Researcher: The target is a cysteine-rich CPCC domain-containing protein from Actinomycetes: MSETLRSNERYREGSCPCPCCGYLVHDSPPGSYDICRVCFWEDDLVQLRWPWYIDGANSESLVEAQNQYCTDIHAGRSRLSKWFAKKGPLKESEFRPIDPEIDNFDSVHDTKYEWPKDNTLLYWWRSSFWMRNE

The starting nanobody, numbered sequentially, is: QVQLVESGGGVVQAGGSLRLSCAASGSIGRIERWAWYRQAPGNVRRLVAAIAVEGGSPNYEDSVRGRFTISRDNAENTVSLQMNSLKPEDTAIYYCNVIALSSSGYSPDNSWGQGTQVTVSS

Here is the predicted structure of the unmutated complex.
């Protein structure tokens, strides 16, 4: 069998994490609307900016999707373990689900803040999070 | 508000092709993402294909990958879905969807067309 065919099908590690599961699956900053192959979250920029917003590309909010993903992992229902046994993406090491007690998000209904120029500043778990000190 | 009008649906034999189109009009801020969804009788509406206005590659449901092609025209505010090698299981109502933001970026808008029927006979 041709090694060339297998090489063309190999997983290419992304440079940006999925905000639902933390795995580096995306080649673009937030707002690509690509579907995470680990947890199937669509990379919706609006639902990242407002993680409780339900009227986006995904039928659930980002927070709801994070909770469902954690529940599935705990129950052993994820495809992730089989994928990791072969060749899996890396998880960003400092990634964590949103914590409403410490992570600042404005309201979609009462927002006074414009968008950051760099959408990677929307990653709440990073020290560079744009609303860290608001 | 964004209004969406789909066209191009119809009846076609298995193995045939159809091209769907969707035009956006009205109070358009900034479109972020176009999508086509479909809903077969008795089923939930499911994503078929999506394309961001900037960046990213198109995304497809596995069952249509390689057969369907989504494309957009940002200048005309339109999206199209070229559907080739159609199968009876592609029979559904197809809906155009857009996710947009107001010009200030403060008001998200998730708008849907009224749907266009695609029927693939065996």
């Amino acid at each position: 069998m041709s090694e060339t065919l297998r090489s063309n099908e190999r997983y290419r590690e992304g440079s940006c994490p999925c905000p639902c599961c933390g795995y580096l699956v995306h080649d673009s900053p937030p707002g690509s609307y690509d579907i995470c192959r680990v947890c199937f979250w669509e990379d919706d920029l609006v639902q990242l900016r407002w993680p409780w917003y339900i009227d986006g590309a995904n039928s659930e909010s980002l927070v709801e999707a994070q909770n469902q993903y954690c529940t599935d992992i705990h129950a052993g229902r994820s495809r992730l373990s089989k994928w990791f046994a072969k060749k899996g993406p890396l998880k960003e090491s400092e990634f964590r689900p949103i914590d409403p007690e410490i992570d600042n998000f404005d309201s979609v209904h009462d927002t006074k803040y414009e968008w950051p120029k760099d959408n990677t500043l929307l990653y709440w778990w990073r020290s560079s999070f744009w609303m860290r000190n608001e | 508000q964004v209004q969406l009008v789909e066209s191009g649906g119809g009846v076609v034999q298995a193995g045939g092709s159809l091209r769907l189109s969707c035009a956006a009009s009205g109070s358009i801020g900034r479109i972020e993402r176009w999508a086509w969804y479909r809903q077969a009788p008795g089923n939930v509406r499911r994503l078929v294909a999506a394309i961001a206005v900037e960046g990213g590659s198109p995304n497809y449901e596995d069952s249509v990958r390689g057969r369907f092609t989504i494309s957009r025209d940002n200048a005309e505010n339109t999206v199209s879905l070229q559907m080739n090698s159609l199968k009876p299981e592609d029979t559904a109502i197809y809906y155009c969807n857009v996710i947009a933001l107001s010009s200030s970026g403060y008001s998200p808008d998730n708008s849907w067309g009224q749907g266009t029927q695609v029927t693939v006979s065996s």

Modeller: All structures and outcomes here are computed predictions about the interface, not measurements.

Researcher: True or false: Ala50→Arg/Asn59→Trp in CDR2 weakens the nanobody's predicted binding.

Modeller: True, it is predicted to weaken, so the starting design remains the reference. Ala50 only grazes the target's Glu42, whereas Arg50 forms a salt bridge with target Asp34 and a hydrogen bond to the backbone of target Tyr33. Trp59 rests on target Ile35 but gives up Asn59's hydrogen bonds to that same Tyr33 and Asp34. The loss may outweigh the gain, though neither substitution is tested alone.

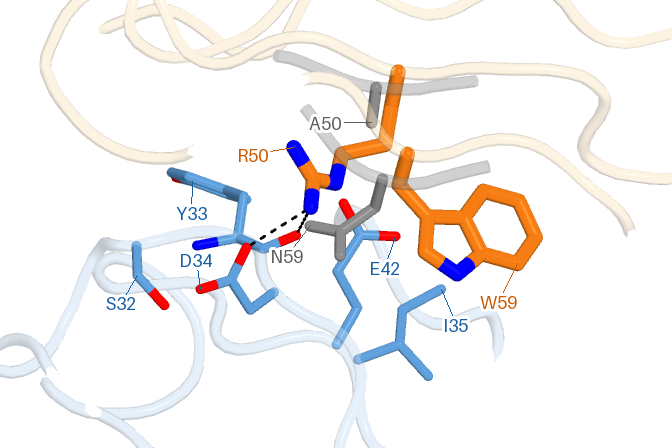
Ala50→Arg/Asn59→Trp near target Tyr33, Asp34 and Ile35, with old side chains gray, new ones orange and target residues blue. Here and below, any dashes link polar atoms that lie close in one sampled model; the description keeps to bonds found in a majority of the models.

Researcher: Is the CDR3 variant Ile99→Ser/Tyr106→Lys predicted to be the better binder?

Modeller: No, it is predicted to be far worse, with no reliable placement on the target. In the reference, Ile99 lies against target Gly56 and Ala57, and Tyr106 against target Thr111, Tyr113 and Glu114. A small serine and a flexible, charged lysine probably replace that packing poorly, but either could be responsible.

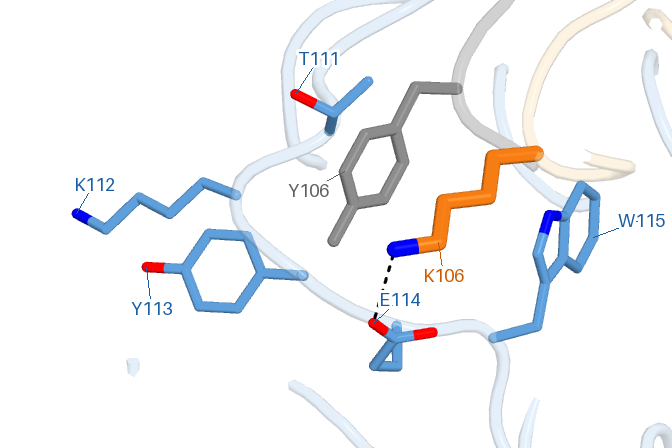
Tyr106→Lys beside target Thr111, Tyr113 and Glu114.

Researcher: How would binding shift if CDR2 took on Ser57→Asn/Pro58→Thr?

Modeller: It would probably strengthen, and this design becomes the reference. Ser57 has no lasting contact, while Asn57 hydrogen-bonds to the backbone of target Ser32 and sits against target Asp34. The binder's Ala52 also gains contact with target Tyr33. The longer amide side chain plausibly explains the improvement, although Thr58, which like the proline stays off the target, could help through loop shape.

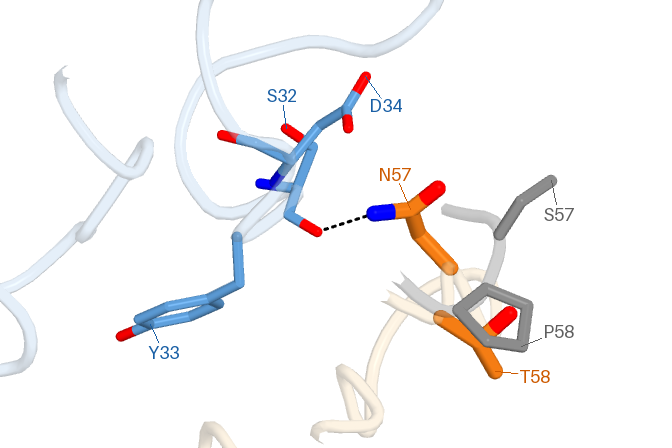
Ser57→Asn/Pro58→Thr near target Ser32, Tyr33 and Asp34.

Researcher: Say what Asn110→Ser in CDR3 does to the interaction.

Modeller: It greatly loosens the modelled interaction, leaving the binding arrangement uncertain. Asn110 lies against the target's Asp55 and hydrogen-bonds to both its side chain and its backbone. Serine is also polar, but is probably too short to reproduce that geometry.

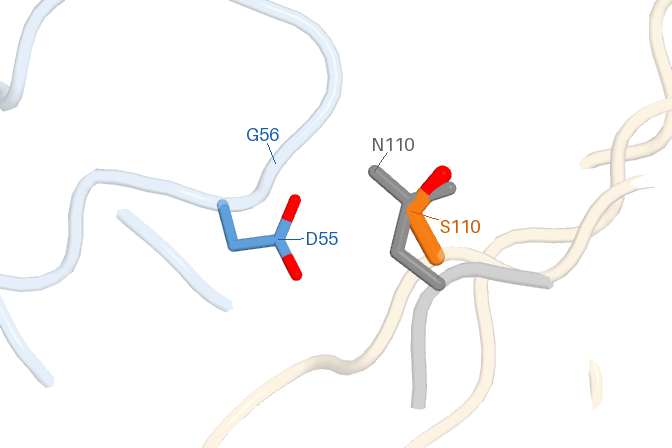
Asn110→Ser, overlaid on the reference pose, beside target Asp55 and Gly56.

Researcher: True or false: Gly105→Gln in CDR3 makes a weaker binder.

Modeller: False; predicted binding barely shifts, and the reference stays. Gly105's backbone hydrogen bond to target Trp115 disappears, and Gln105 merely brushes target Thr111. That suggests the bond contributes little.

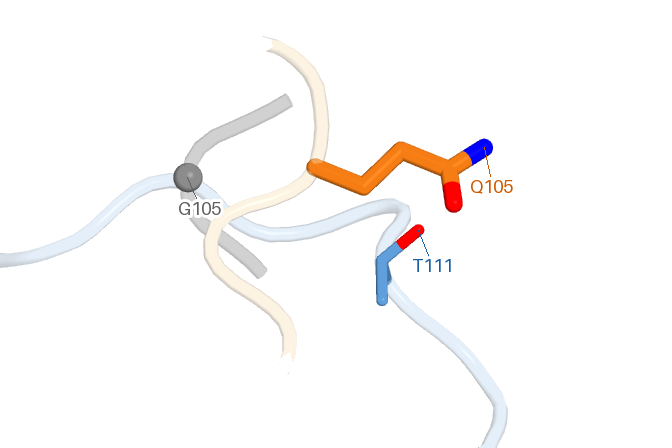
Gly105→Gln beside target Thr111.

Researcher: Is Glu32→Ile, in CDR1, predicted to bind better?

Modeller: No, it is predicted to bind far worse. Glu32 rests against the target's Tyr33, whereas Ile32 only skims that ring and target Val46. The binder's Leu101 also loses contact with Val46, although its Tyr37 gains a hydrogen bond to the backbone of target Ala57. Isoleucine branches close to the backbone and may be poorly shaped to lie along the tyrosine.

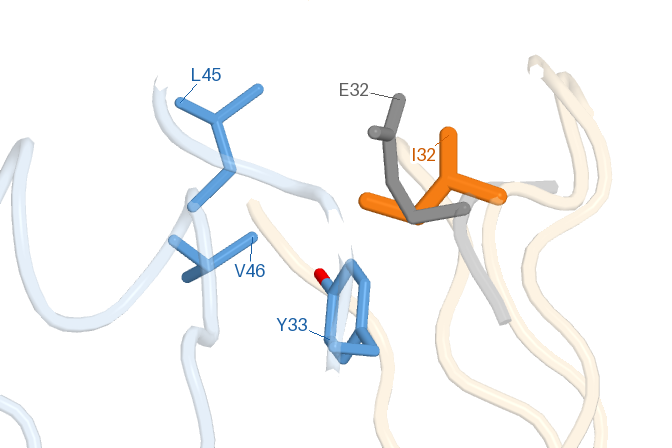
Glu32→Ile near target Tyr33, Leu45 and Val46.

Researcher: How would binding shift with Arg33→Val/Ala52→Phe, in CDR1 and CDR2?

Modeller: It would likely weaken sharply, and no convincing complex emerges. In the reference, the binder's Arg33 and Ala52 both touch the target's Tyr33, and the arginine forms a salt bridge with target Glu42. Valine removes the charge and phenylalanine may crowd the tyrosine, but this design cannot separate those effects.

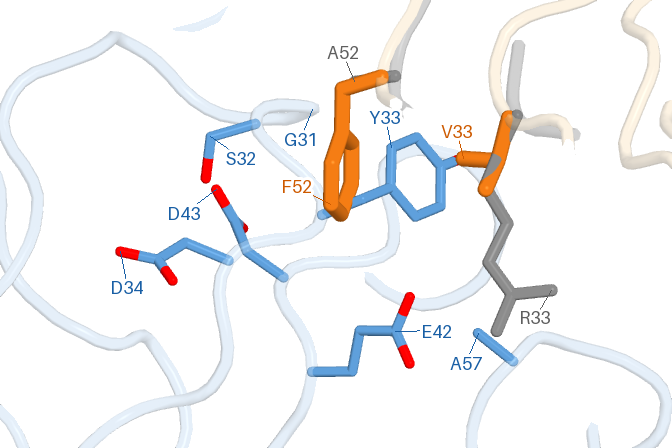
Arg33→Val/Ala52→Phe, overlaid on the reference pose, near target Tyr33, Asp34 and Glu42.

Researcher: Does Tyr106→Asp/Asn110→Arg in CDR3 give the target a stronger partner than the reference?

Modeller: No, the prediction is a much weaker one, with no dependable pose. Aspartate replaces the ring that lies along target Thr111, Tyr113 and Glu114, and may be repelled by that glutamate. Arginine could in principle pair with target Asp55, but may be too long to keep Asn110's hydrogen bonds there. Either change could account for the drop.

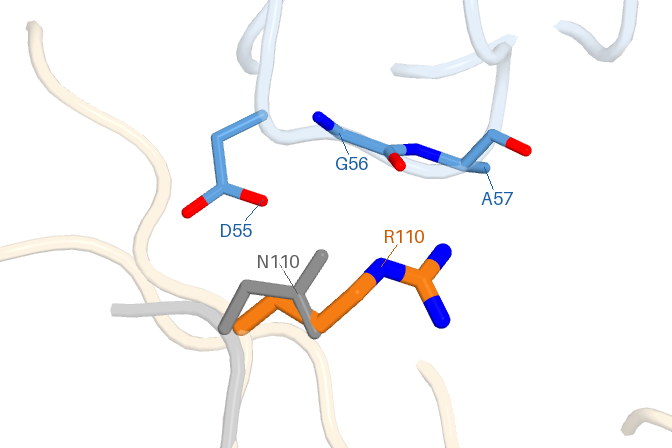
Asn110→Arg, overlaid on the reference pose, near target Asp55, Gly56 and Ala57.

Researcher: Say what Tyr106→Leu/Pro108→Thr in the same loop does to the interaction.

Modeller: It loosens the predicted interaction. Leu106 keeps the contact with target Thr111 but loses Tyr113 and Glu114. Pro108 nestles among the target's Val46, Trp50, Tyr53 and Val108, of which Thr108 reaches only Val46 and Tyr53. Packing thins at both positions, so both may contribute.

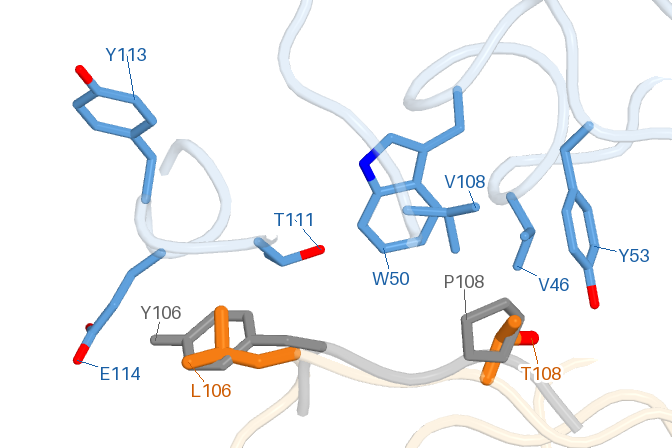
Tyr106→Leu/Pro108→Thr among target Val46, Trp50, Tyr53, Val108, Thr111, Tyr113 and Glu114.

Researcher: True or false: Arg33→Leu in CDR1 makes a weaker binder.

Modeller: True, it is expected to be far weaker, and the nanobody cannot be placed with confidence. Leucine offers a nonpolar surface for target Tyr33, but cannot replace arginine's salt bridge to target Glu42. Charge and reach probably both matter here.

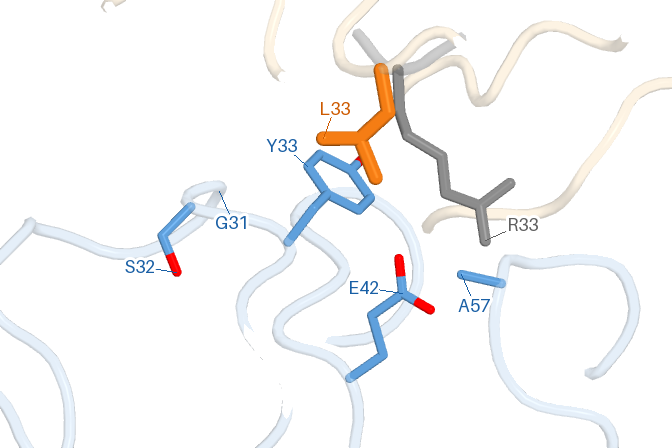
Arg33→Leu, overlaid on the reference pose, near target Tyr33, Glu42 and Ala57.

Researcher: Is the CDR3 variant Gly105→Ile predicted to be the better binder?

Modeller: No, it is predicted to be comparable, and it is not kept. Ile105 makes no persistent contact, and the backbone hydrogen bond to target Trp115 is lost again. With both glutamine and isoleucine tolerated, this position appears permissive.

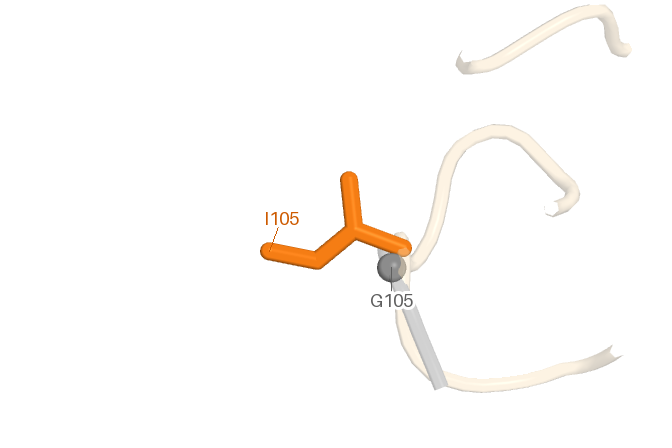
Gly105→Ile, with no target residue close enough to be drawn.

Researcher: How would binding shift if CDR3 took on Pro108→Ile?

Modeller: It would likely weaken a great deal. Ile108 still meets target Val46, Trp50 and Tyr53 but loses target Val108, and the binder's Asn110 no longer rests against target Asp55. These modest changes do not fully explain so large a drop. Proline's ring may hold the loop in a suitable shape, which would also fit the poorer design containing Thr108.

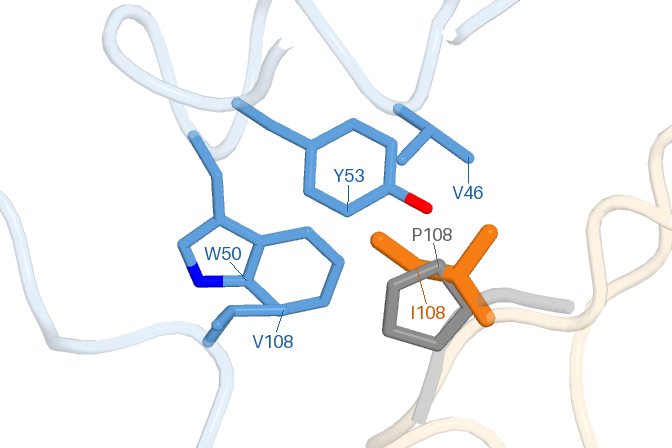
Pro108→Ile among target Val46, Trp50, Tyr53 and Val108.

Researcher: Does Arg33→Val alone give the target a stronger partner?

Modeller: No, it is computed to be a far weaker one, again without a settled pose. So valine is damaging even without Ala52→Phe, whose own effect remains unknown. Like leucine, it lacks the length and charge that let this CDR1 arginine lie on target Tyr33 while pairing with target Glu42, which is the likely cause.

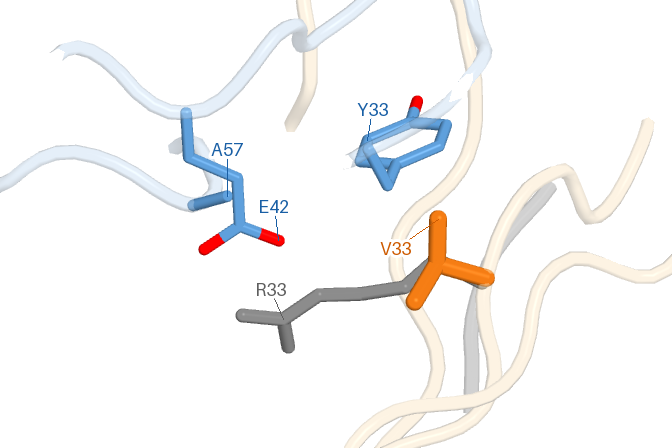
Arg33→Val, overlaid on the reference pose, near target Tyr33, Glu42 and Ala57.

Researcher: Say what Glu32→Phe in CDR1 does to the interaction.

Modeller: It tightens the modelled interaction, and this design becomes the reference. Phe32 keeps the contact with target Tyr33 and extends to Leu45 and Val46 on a target helix. That apparently outweighs losses in CDR3, where Ile99 leaves target Gly56, Leu101 leaves target Val46, and Gly105 drops its bond to target Trp115. Since isoleucine fares so badly here, the ring's reach and flat shape probably matter more than hydrophobicity alone.

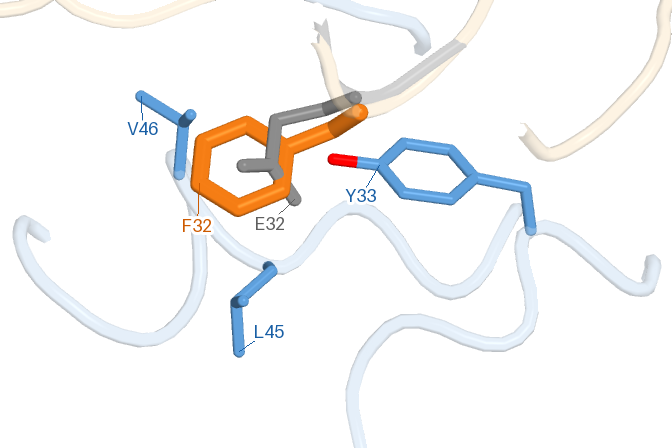
Glu32→Phe near target Tyr33, Leu45 and Val46.

Researcher: True or false: Gly55→Thr/Leu101→Trp, in CDR2 and CDR3, makes a weaker binder.

Modeller: True, predicted binding becomes much weaker. Gly55 has no stable contact and Thr55 only grazes target Ser32, while Trp101 meets target Trp50 and Trp115 just as the reference's leucine does. The contacts do not explain the result. Lost glycine flexibility or tryptophan's bulk might be involved.

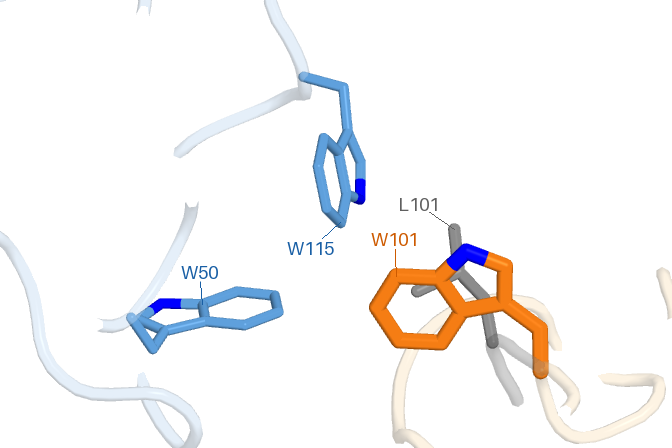
Leu101→Trp beside target Trp50 and Trp115.

Researcher: Is Ser103→Pro/Ser107→Ala in CDR3 predicted to bind better?

Modeller: No, it is predicted to bind about as well, so the reference stands. Position 103 stays off the target with either residue. Ser107 lightly touches target Trp50, and Ala107 does likewise while also brushing target His109. The binder's Gly105 regains its hydrogen bond to target Trp115, with no evident benefit.

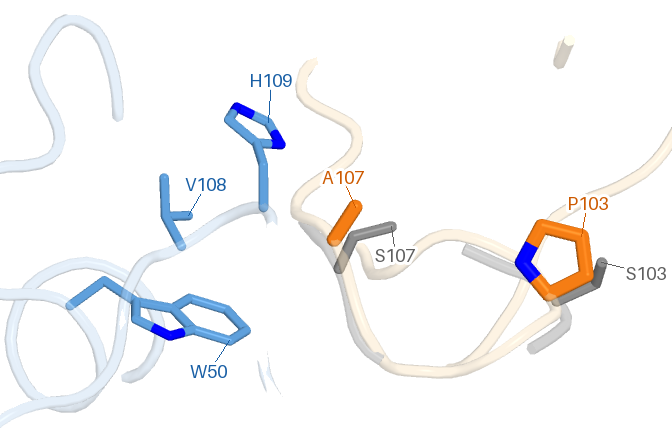
Ser103→Pro/Ser107→Ala with target Trp50, Val108 and His109.

Researcher: Which design is best overall?

Modeller: The one carrying Glu32→Phe/Ser57→Asn/Pro58→Thr, which has a confidently modelled interface and is predicted to bind far better than the start. Its sequence is: QVQLVESGGGVVQAGGSLRLSCAASGSIGRIFRWAWYRQAPGNVRRLVAAIAVEGGNTNYEDSVRGRFTISRDNAENTVSLQMNSLKPEDTAIYYCNVIALSSSGYSPDNSWGQGTQVTVSS

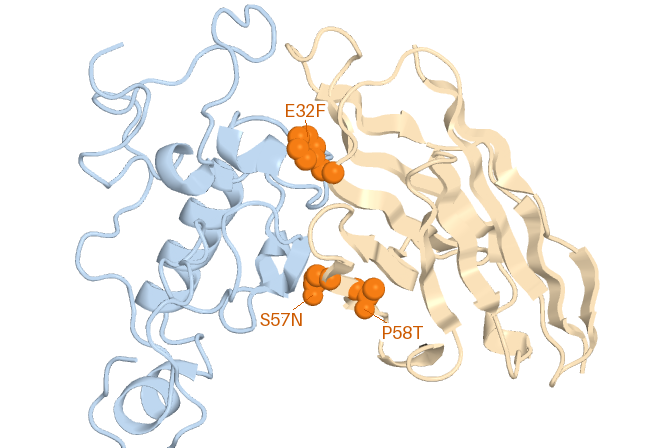
The whole final complex, with the target pale blue, the binder pale orange and the side chains that differ from the start as orange spheres.

Researcher: What does this target want from a binder?

Modeller: The predictions favor surrounding the target's Tyr33. In CDR1, that means an aromatic ring at 32 that also reaches target Leu45 and Val46, and arginine at 33 to pair with target Glu42. In CDR2, Ala52 touches the tyrosine, while Asn57 and Asn59 hydrogen-bond to the target backbone there. Asn57's benefit is seen only alongside Thr58.

In CDR3, they favor proline at 108, in the hydrophobic patch around target Trp50 and Tyr53, and asparagine at 110 to hydrogen-bond with target Asp55. The packing of the binder's Ile99, Leu101 and Tyr106 also looks worth keeping, though that evidence comes only from paired substitutions. Binder positions 103, 105 and 107 tolerate the changes tried, without gain.

The predictions argue against isoleucine at binder position 32 or 108, aliphatic replacements for Arg33, and shortening Asn110 to serine. Added hydrophobic bulk appears to help only where its shape fits the target.